The surface that the nanobody covered on its target, a DUF4189 domain-containing protein from Stenotrophomonas, was built around β-strands, with helices and loops at its margins. It offered hydrophobic side chains for packing, exposed backbone groups for hydrogen bonding, and a scattering of charges.

Target sequence: MPTGKWETRWGALAQDADHQVGQNLAIGVAEVKKSKREARSLALSECQRMGGQKCKVILEYHNQCAALAGPVIGSVPLADVTTVAYRSPNEEDAKAESVRRCESEGKGRSCTVIYSACSMSEFKPFR

Starting binder sequence: DVQLQASGGGSVQAGGSLRLSCVASQNILNFPNIGWYRQVPGSQRERVALIMLNQPSYAGSVEGRFTISRDNAKNSIYLQMNNLKPEDSAVYYCRAFNNDAYWGQGTQVTVSS

All structures and changes in binding described here came from computation, not experiment. Residues are numbered sequentially along each chain, rather than by an antibody convention.

In the starting model, all three of the binder's complementarity-determining regions (CDRs) converged on the target strand running from Val113 to Ser116, while the binder's framework residues Gln44 and Arg47 extended the interface. Each candidate carried one substitution and was compared with the template, meaning the best design up to that point.

The substitution D100S, in CDR3, left the binder no more or less sticky toward the target in the prediction. Asp100 had formed a salt bridge with target Lys95 but also lay near the negatively charged target Glu92. Serine only grazed Lys95, and binder Arg95 gained a salt bridge to target Glu91. Removing an attraction and a repulsion together may have made for an even trade, and the starting design remained the template.

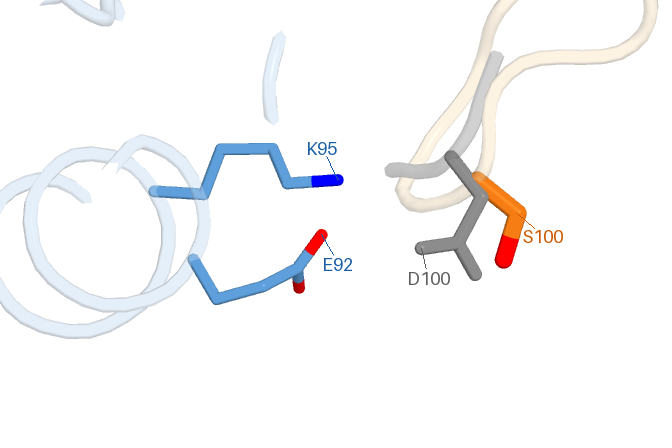
The D100S substitution is shown with the old side chain in gray, the new one in orange, and target Glu92 and Lys95 in blue. Dashes in these pictures mark polar contacts in a single prediction; only those that persist from model to model count as bonds in the text.

With L29S in CDR1, the nanobody was predicted to bind about as well as before. Neither leucine nor serine made a lasting contact with the target in these models, which probably explained the tolerance for a smaller, polar residue. The substitution was not kept.

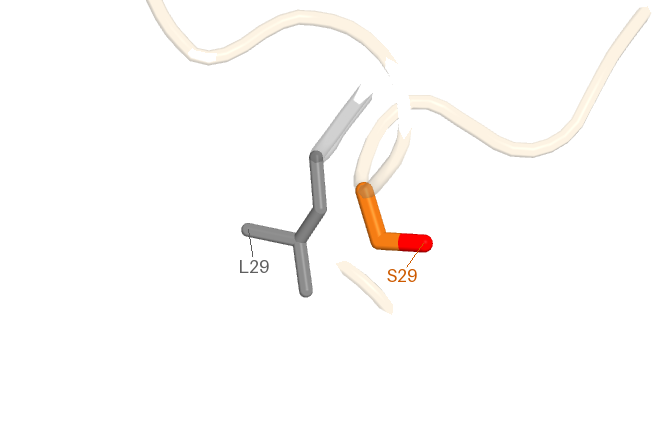
The L29S site is shown with the old binder laid onto the new pose and no target residue near enough to draw.

For N33Q, also in CDR1, binding was expected to fall sharply. Asn33 hydrogen-bonded to the backbone of target Ile114, and glutamine did the same. Elsewhere, however, binder Arg47 lost its hydrogen bond to the backbone of target Val29, and binder Ser57 and Glu63 stopped packing against target Glu46 and Arg49, respectively. Accommodating an amide one methylene longer may have displaced the rest of the binder.

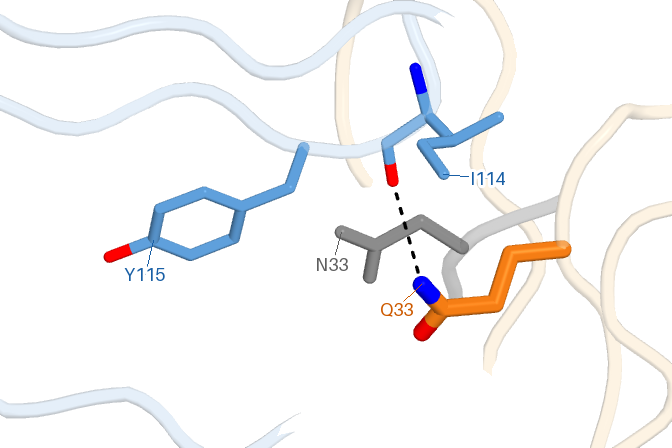
The N33Q substitution is shown beside target Ile114 and Tyr115.

In predicted binding, the N33L candidate was impaired. Leucine rested against target Tyr115, but its hydrocarbon side chain could not replace the hydrogen bond to the Ile114 backbone. Together with the glutamine result, this suggested that the position needed both a polar group and the proper reach. Asn33 stayed.

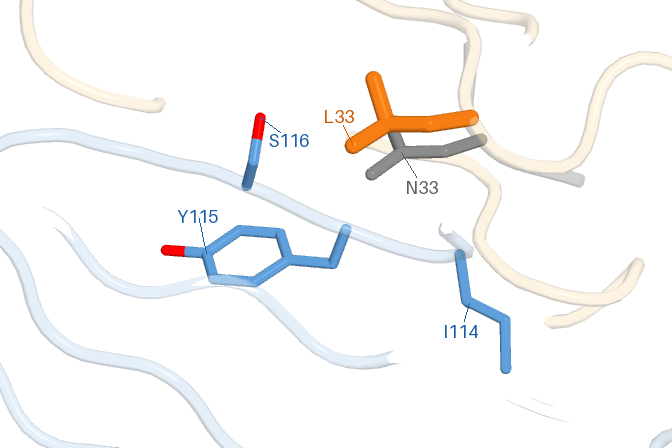
The N33L substitution is shown with target Ile114, Tyr115 and Ser116.

The model suggested that Y58H, in CDR2, left affinity higher than before. Tyr58 had only brushed target Glu46, whereas His58 formed a hydrogen bond through its backbone to target Arg49, on the same helix. Because that bond came from the main chain, the smaller ring may have helped indirectly, by letting this stretch of the binder settle against the helix. This candidate became the template.

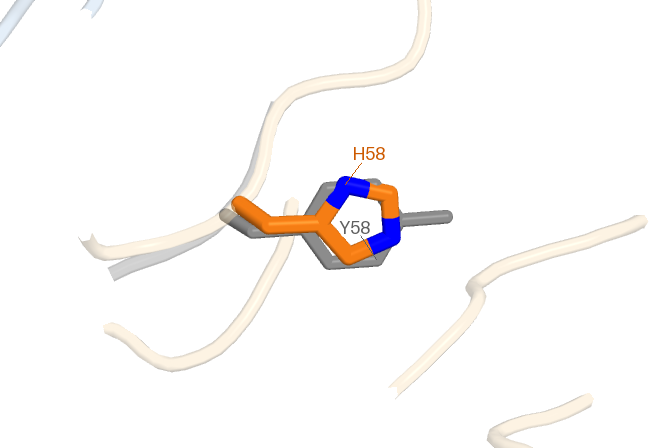
The Y58H site is shown with no target residue close enough to be drawn.

When N54L was modeled, the stability of the complex was essentially unaffected. In the template, Asn54 of CDR2 hydrogen-bonded to both the backbone and the side chain of Ser75, in a target loop. Leucine gave up those bonds but packed against the same serine, so nonpolar contact apparently compensated for polar contact. The template was unchanged.

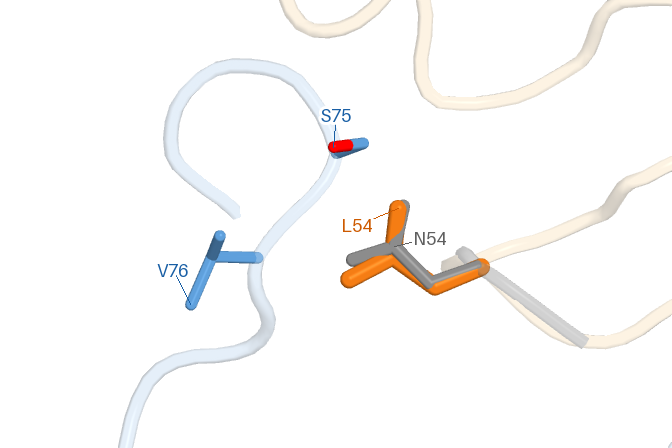
The N54L substitution is shown next to target Ser75 and Val76.

At the neighboring CDR2 position, L53F rendered the modeled binder far less sticky toward the target. Leu53 had nestled against target Val72 and Ile114. Phenylalanine kept Ile114 but exchanged Val72 for target Leu25 and Ile73. Meanwhile, binder Leu29 lost its backbone hydrogen bonds to target Ser75, and binder Pro32 came away from target Gly74. The larger ring seemed to find room at the expense of CDR1, and leucine was retained.

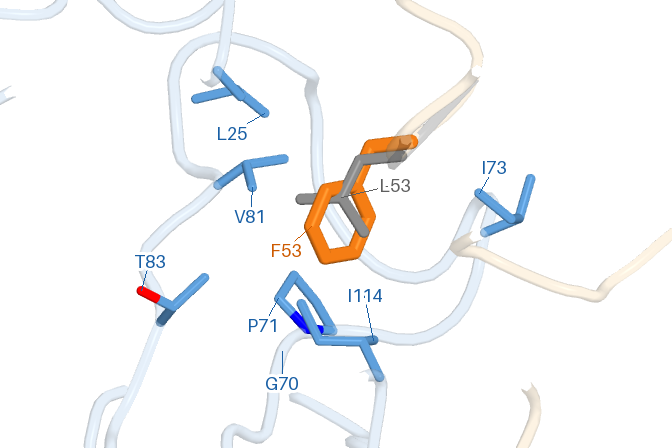
The L53F site is shown with the old binder laid onto the new pose, among target residues including Leu25, Ile73 and Ile114.

With N30Y in place, the nanobody was expected to bind much as the template did. Asn30 of CDR1 made only glancing contact with target Gly74, and tyrosine merely skimmed Gly74 and Ser75. An aromatic ring generally contributes most when it is buried, and this one appeared to find no pocket. It was not carried forward.

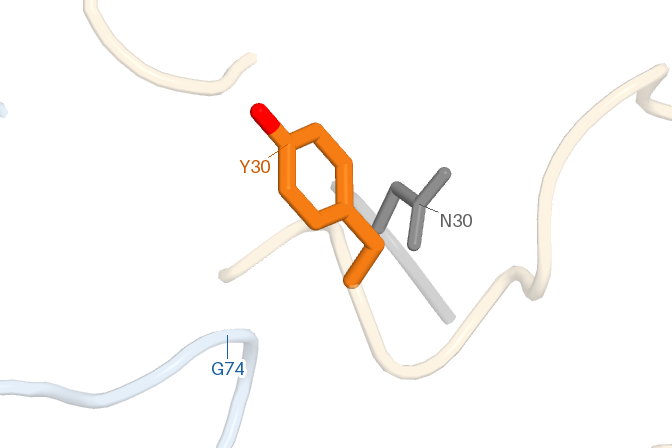
The N30Y substitution is shown near target Gly74.

For P32L, in CDR1, the model predicted a fall in binding. Pro32 had packed against target Gly74 and Ile114, whereas leucine touched the nearby loop and strand only lightly. The backbone hydrogen bonds from binder Leu29 to target Ser75 disappeared, and binder Leu53 shifted from target Val72 to Leu25. A larger hydrophobic residue apparently could not reproduce the fit of the compact proline ring.

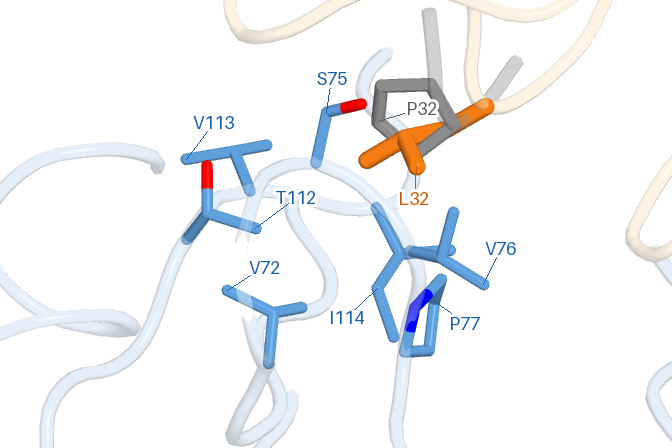
The P32L substitution is shown among target residues including Ser75, Val76, Thr112, Val113 and Ile114.

The P32S candidate was impaired in its computed binding. Serine packed against target Ile114 and even added a hydrogen bond to its backbone, but the Gly74 contact was gone. As with leucine, binder Leu29 lost its bonds to target Ser75, and binder Leu53 left target Val72. Similar losses from such different side chains suggested that proline, which restricts backbone rotation, held CDR1 in a useful shape. Pro32 was kept.

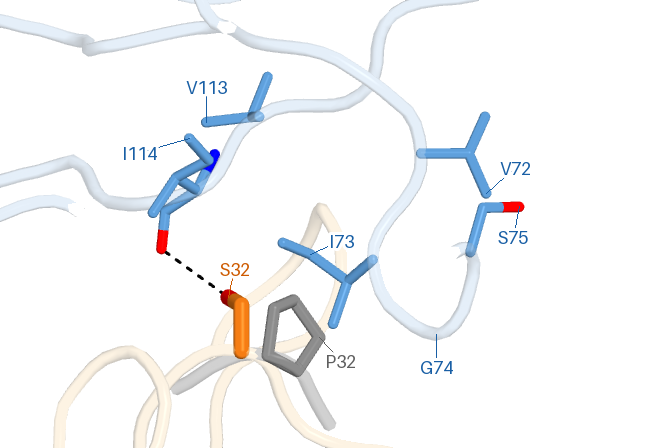
The P32S substitution is shown with target Val72 through Ser75, Val113 and Ile114.

According to the model, N33H left affinity far lower than before. Histidine lay against target Ile114 and Tyr115 but lacked the hydrogen bond that asparagine made to the Ile114 backbone. Nearby, binder Pro32, Met52 and Leu53 lost their respective contacts with target Gly74, Ile114 and Val72. The ring probably crowded a closely fitted site, and the candidate was set aside.

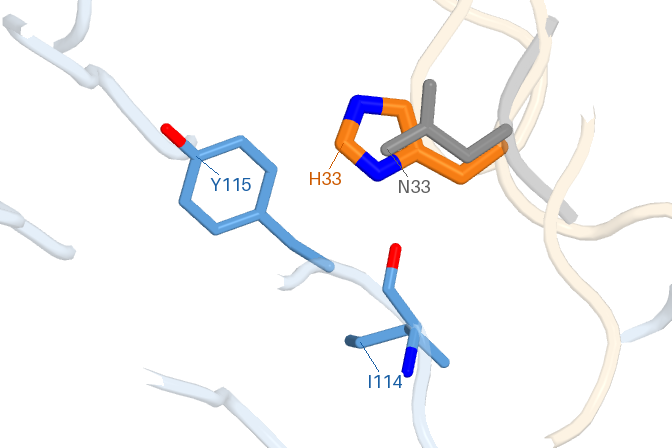
The N33H substitution is shown against target Ile114 and Tyr115.

When L29D was modeled, the complex was stabilized. Leu29 had hydrogen-bonded through its backbone to target Ser75, whereas Asp29 scarcely touched that residue. The adjacent binder Asn30 instead paired with the Ser75 backbone and packed against target Gly74 in place of Pro32, and binder Leu53 also met Ser75. Aspartate formed no salt bridge, and serine here had been neutral on the earlier template, so neither charge pairing nor simple removal of leucine offered a ready explanation. A rearrangement of CDR1 may have contributed. The template now carried Y58H and L29D.

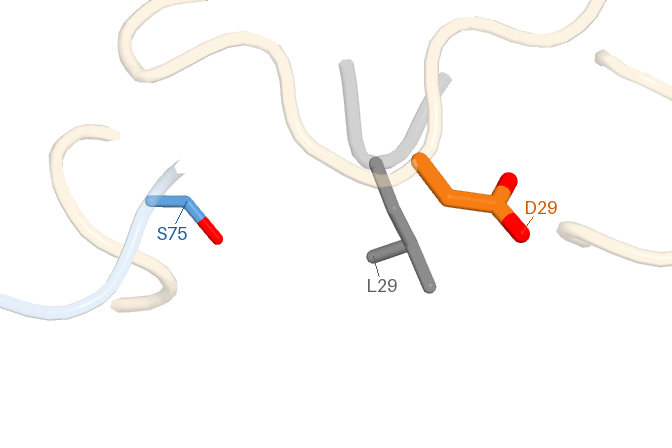
The L29D substitution is shown beside target Ser75.

In CDR3, F97Y was predicted to make the binder less sticky toward the target. Phe97 lay across the target strand from Val113 to Ser116. Tyrosine gained a hydrogen bond to Ser116 and reached target Lys95, but lost the packing against Ile114 and Tyr115. Satisfying the added hydroxyl may have drawn the ring off this hydrophobic surface, and the substitution was not adopted.

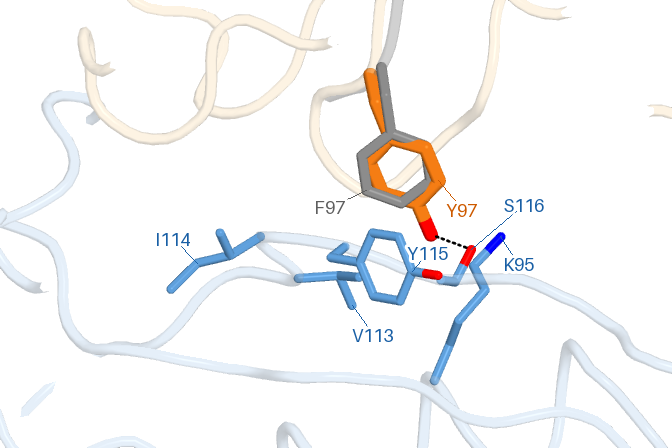
The F97Y substitution is shown with target Lys95 and Val113 through Ser116.

With N54G in CDR2, the nanobody was expected to bind more weakly. The hydrogen bond from Asn54 to target Ser75 vanished, and glycine hardly reached that residue. Binder Gln55 also lost its hydrogen bond to the backbone of target Leu25. Since leucine had been tolerated here, the likelier cause was the absence of any side chain against Ser75, or the added flexibility of glycine. Asn54 remained.

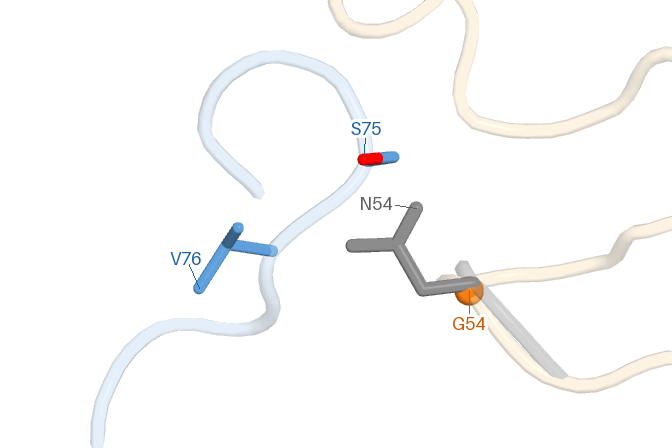
The N54G substitution is shown near target Ser75 and Val76.

For F97L, the model predicted a rise in binding. Leucine preserved the packing against target Val113, Tyr115 and Ser116, though not Ile114. In CDR1, Pro32 reached target Thr112, and Asp29 took over from Asn30 the backbone pairing with target Ser75. Read alongside the tyrosine result, this suggested that the site preferred a compact, nonpolar side chain that stayed on Tyr115. The substitution joined the template.

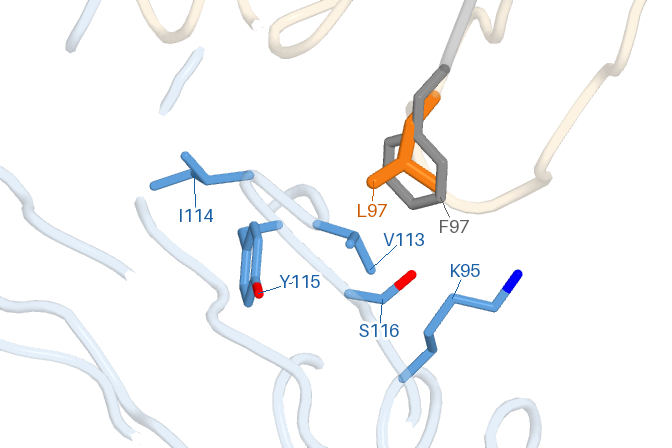
The F97L substitution is shown with target Lys95 and Val113 through Ser116.

Predicted binding was essentially unchanged in the N99D candidate. Like Asn99 of CDR3, aspartate hydrogen-bonded through its own backbone to target Lys95 and kept a hydrogen bond to the backbone of target Val113. Packing against target Thr112 became a hydrogen bond. With the same partners engaged, the new charge seemed to add little, and asparagine was retained.

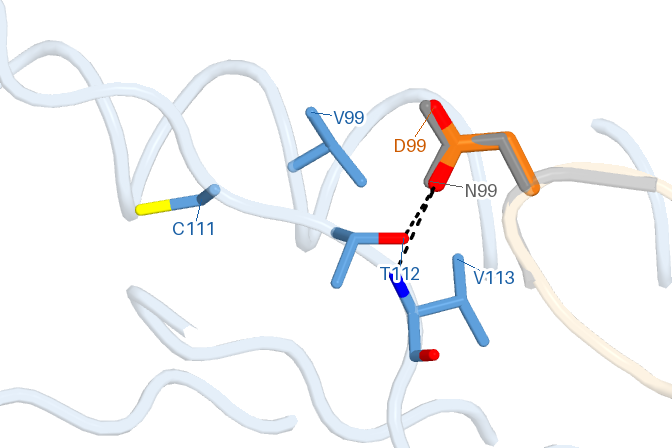
The N99D substitution is shown with target Val99, Cys111, Thr112 and Val113.

The best design overall combined L29D, Y58H and F97L. It was predicted to bind far better than the starting nanobody, and its interface was modeled with confidence.

Final binder sequence: DVQLQASGGGSVQAGGSLRLSCVASQNIDNFPNIGWYRQVPGSQRERVALIMLNQPSHAGSVEGRFTISRDNAKNSIYLQMNNLKPEDSAVYYCRALNNDAYWGQGTQVTVSS

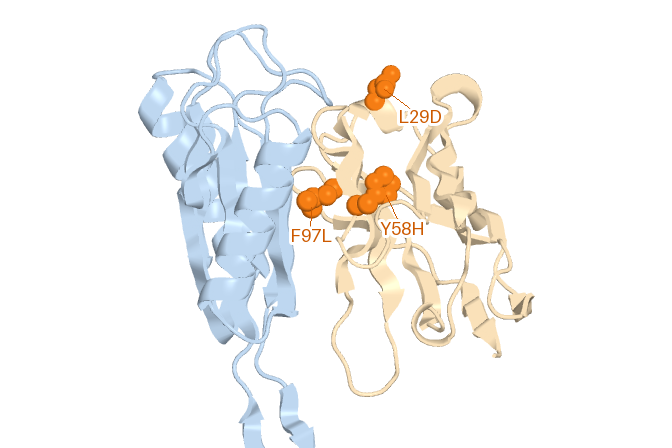
The whole final complex is shown with the target in pale blue, the binder in pale orange, and the side chains that differ from the start as orange spheres.

Taken together, the predictions favored a binder that fitted closely along the target strand from Thr112 to Ser116, combining hydrogen bonds to its backbone with compact hydrophobic packing. On the binder, this meant proline at position 32, the short amide of asparagine at 33, and leucine rather than an aromatic ring at 53 and 97. Binder Leu50, Met52, Arg95 and Asn99 also engaged this strand, while Tyr37, Gln44, Arg47 and Gln55 held the surrounding surface, although of these only Asn99 was varied.

At the margins, the predictions favored histidine over tyrosine at binder position 58, aspartate at 29, and a side chain at 54, polar or nonpolar, that could reach target Ser75. They disfavored glycine at 54, loss of the proline at 32, a longer, bulkier or nonpolar residue at 33, and added bulk at 53 or 97, even where the replacement made a new contact of its own.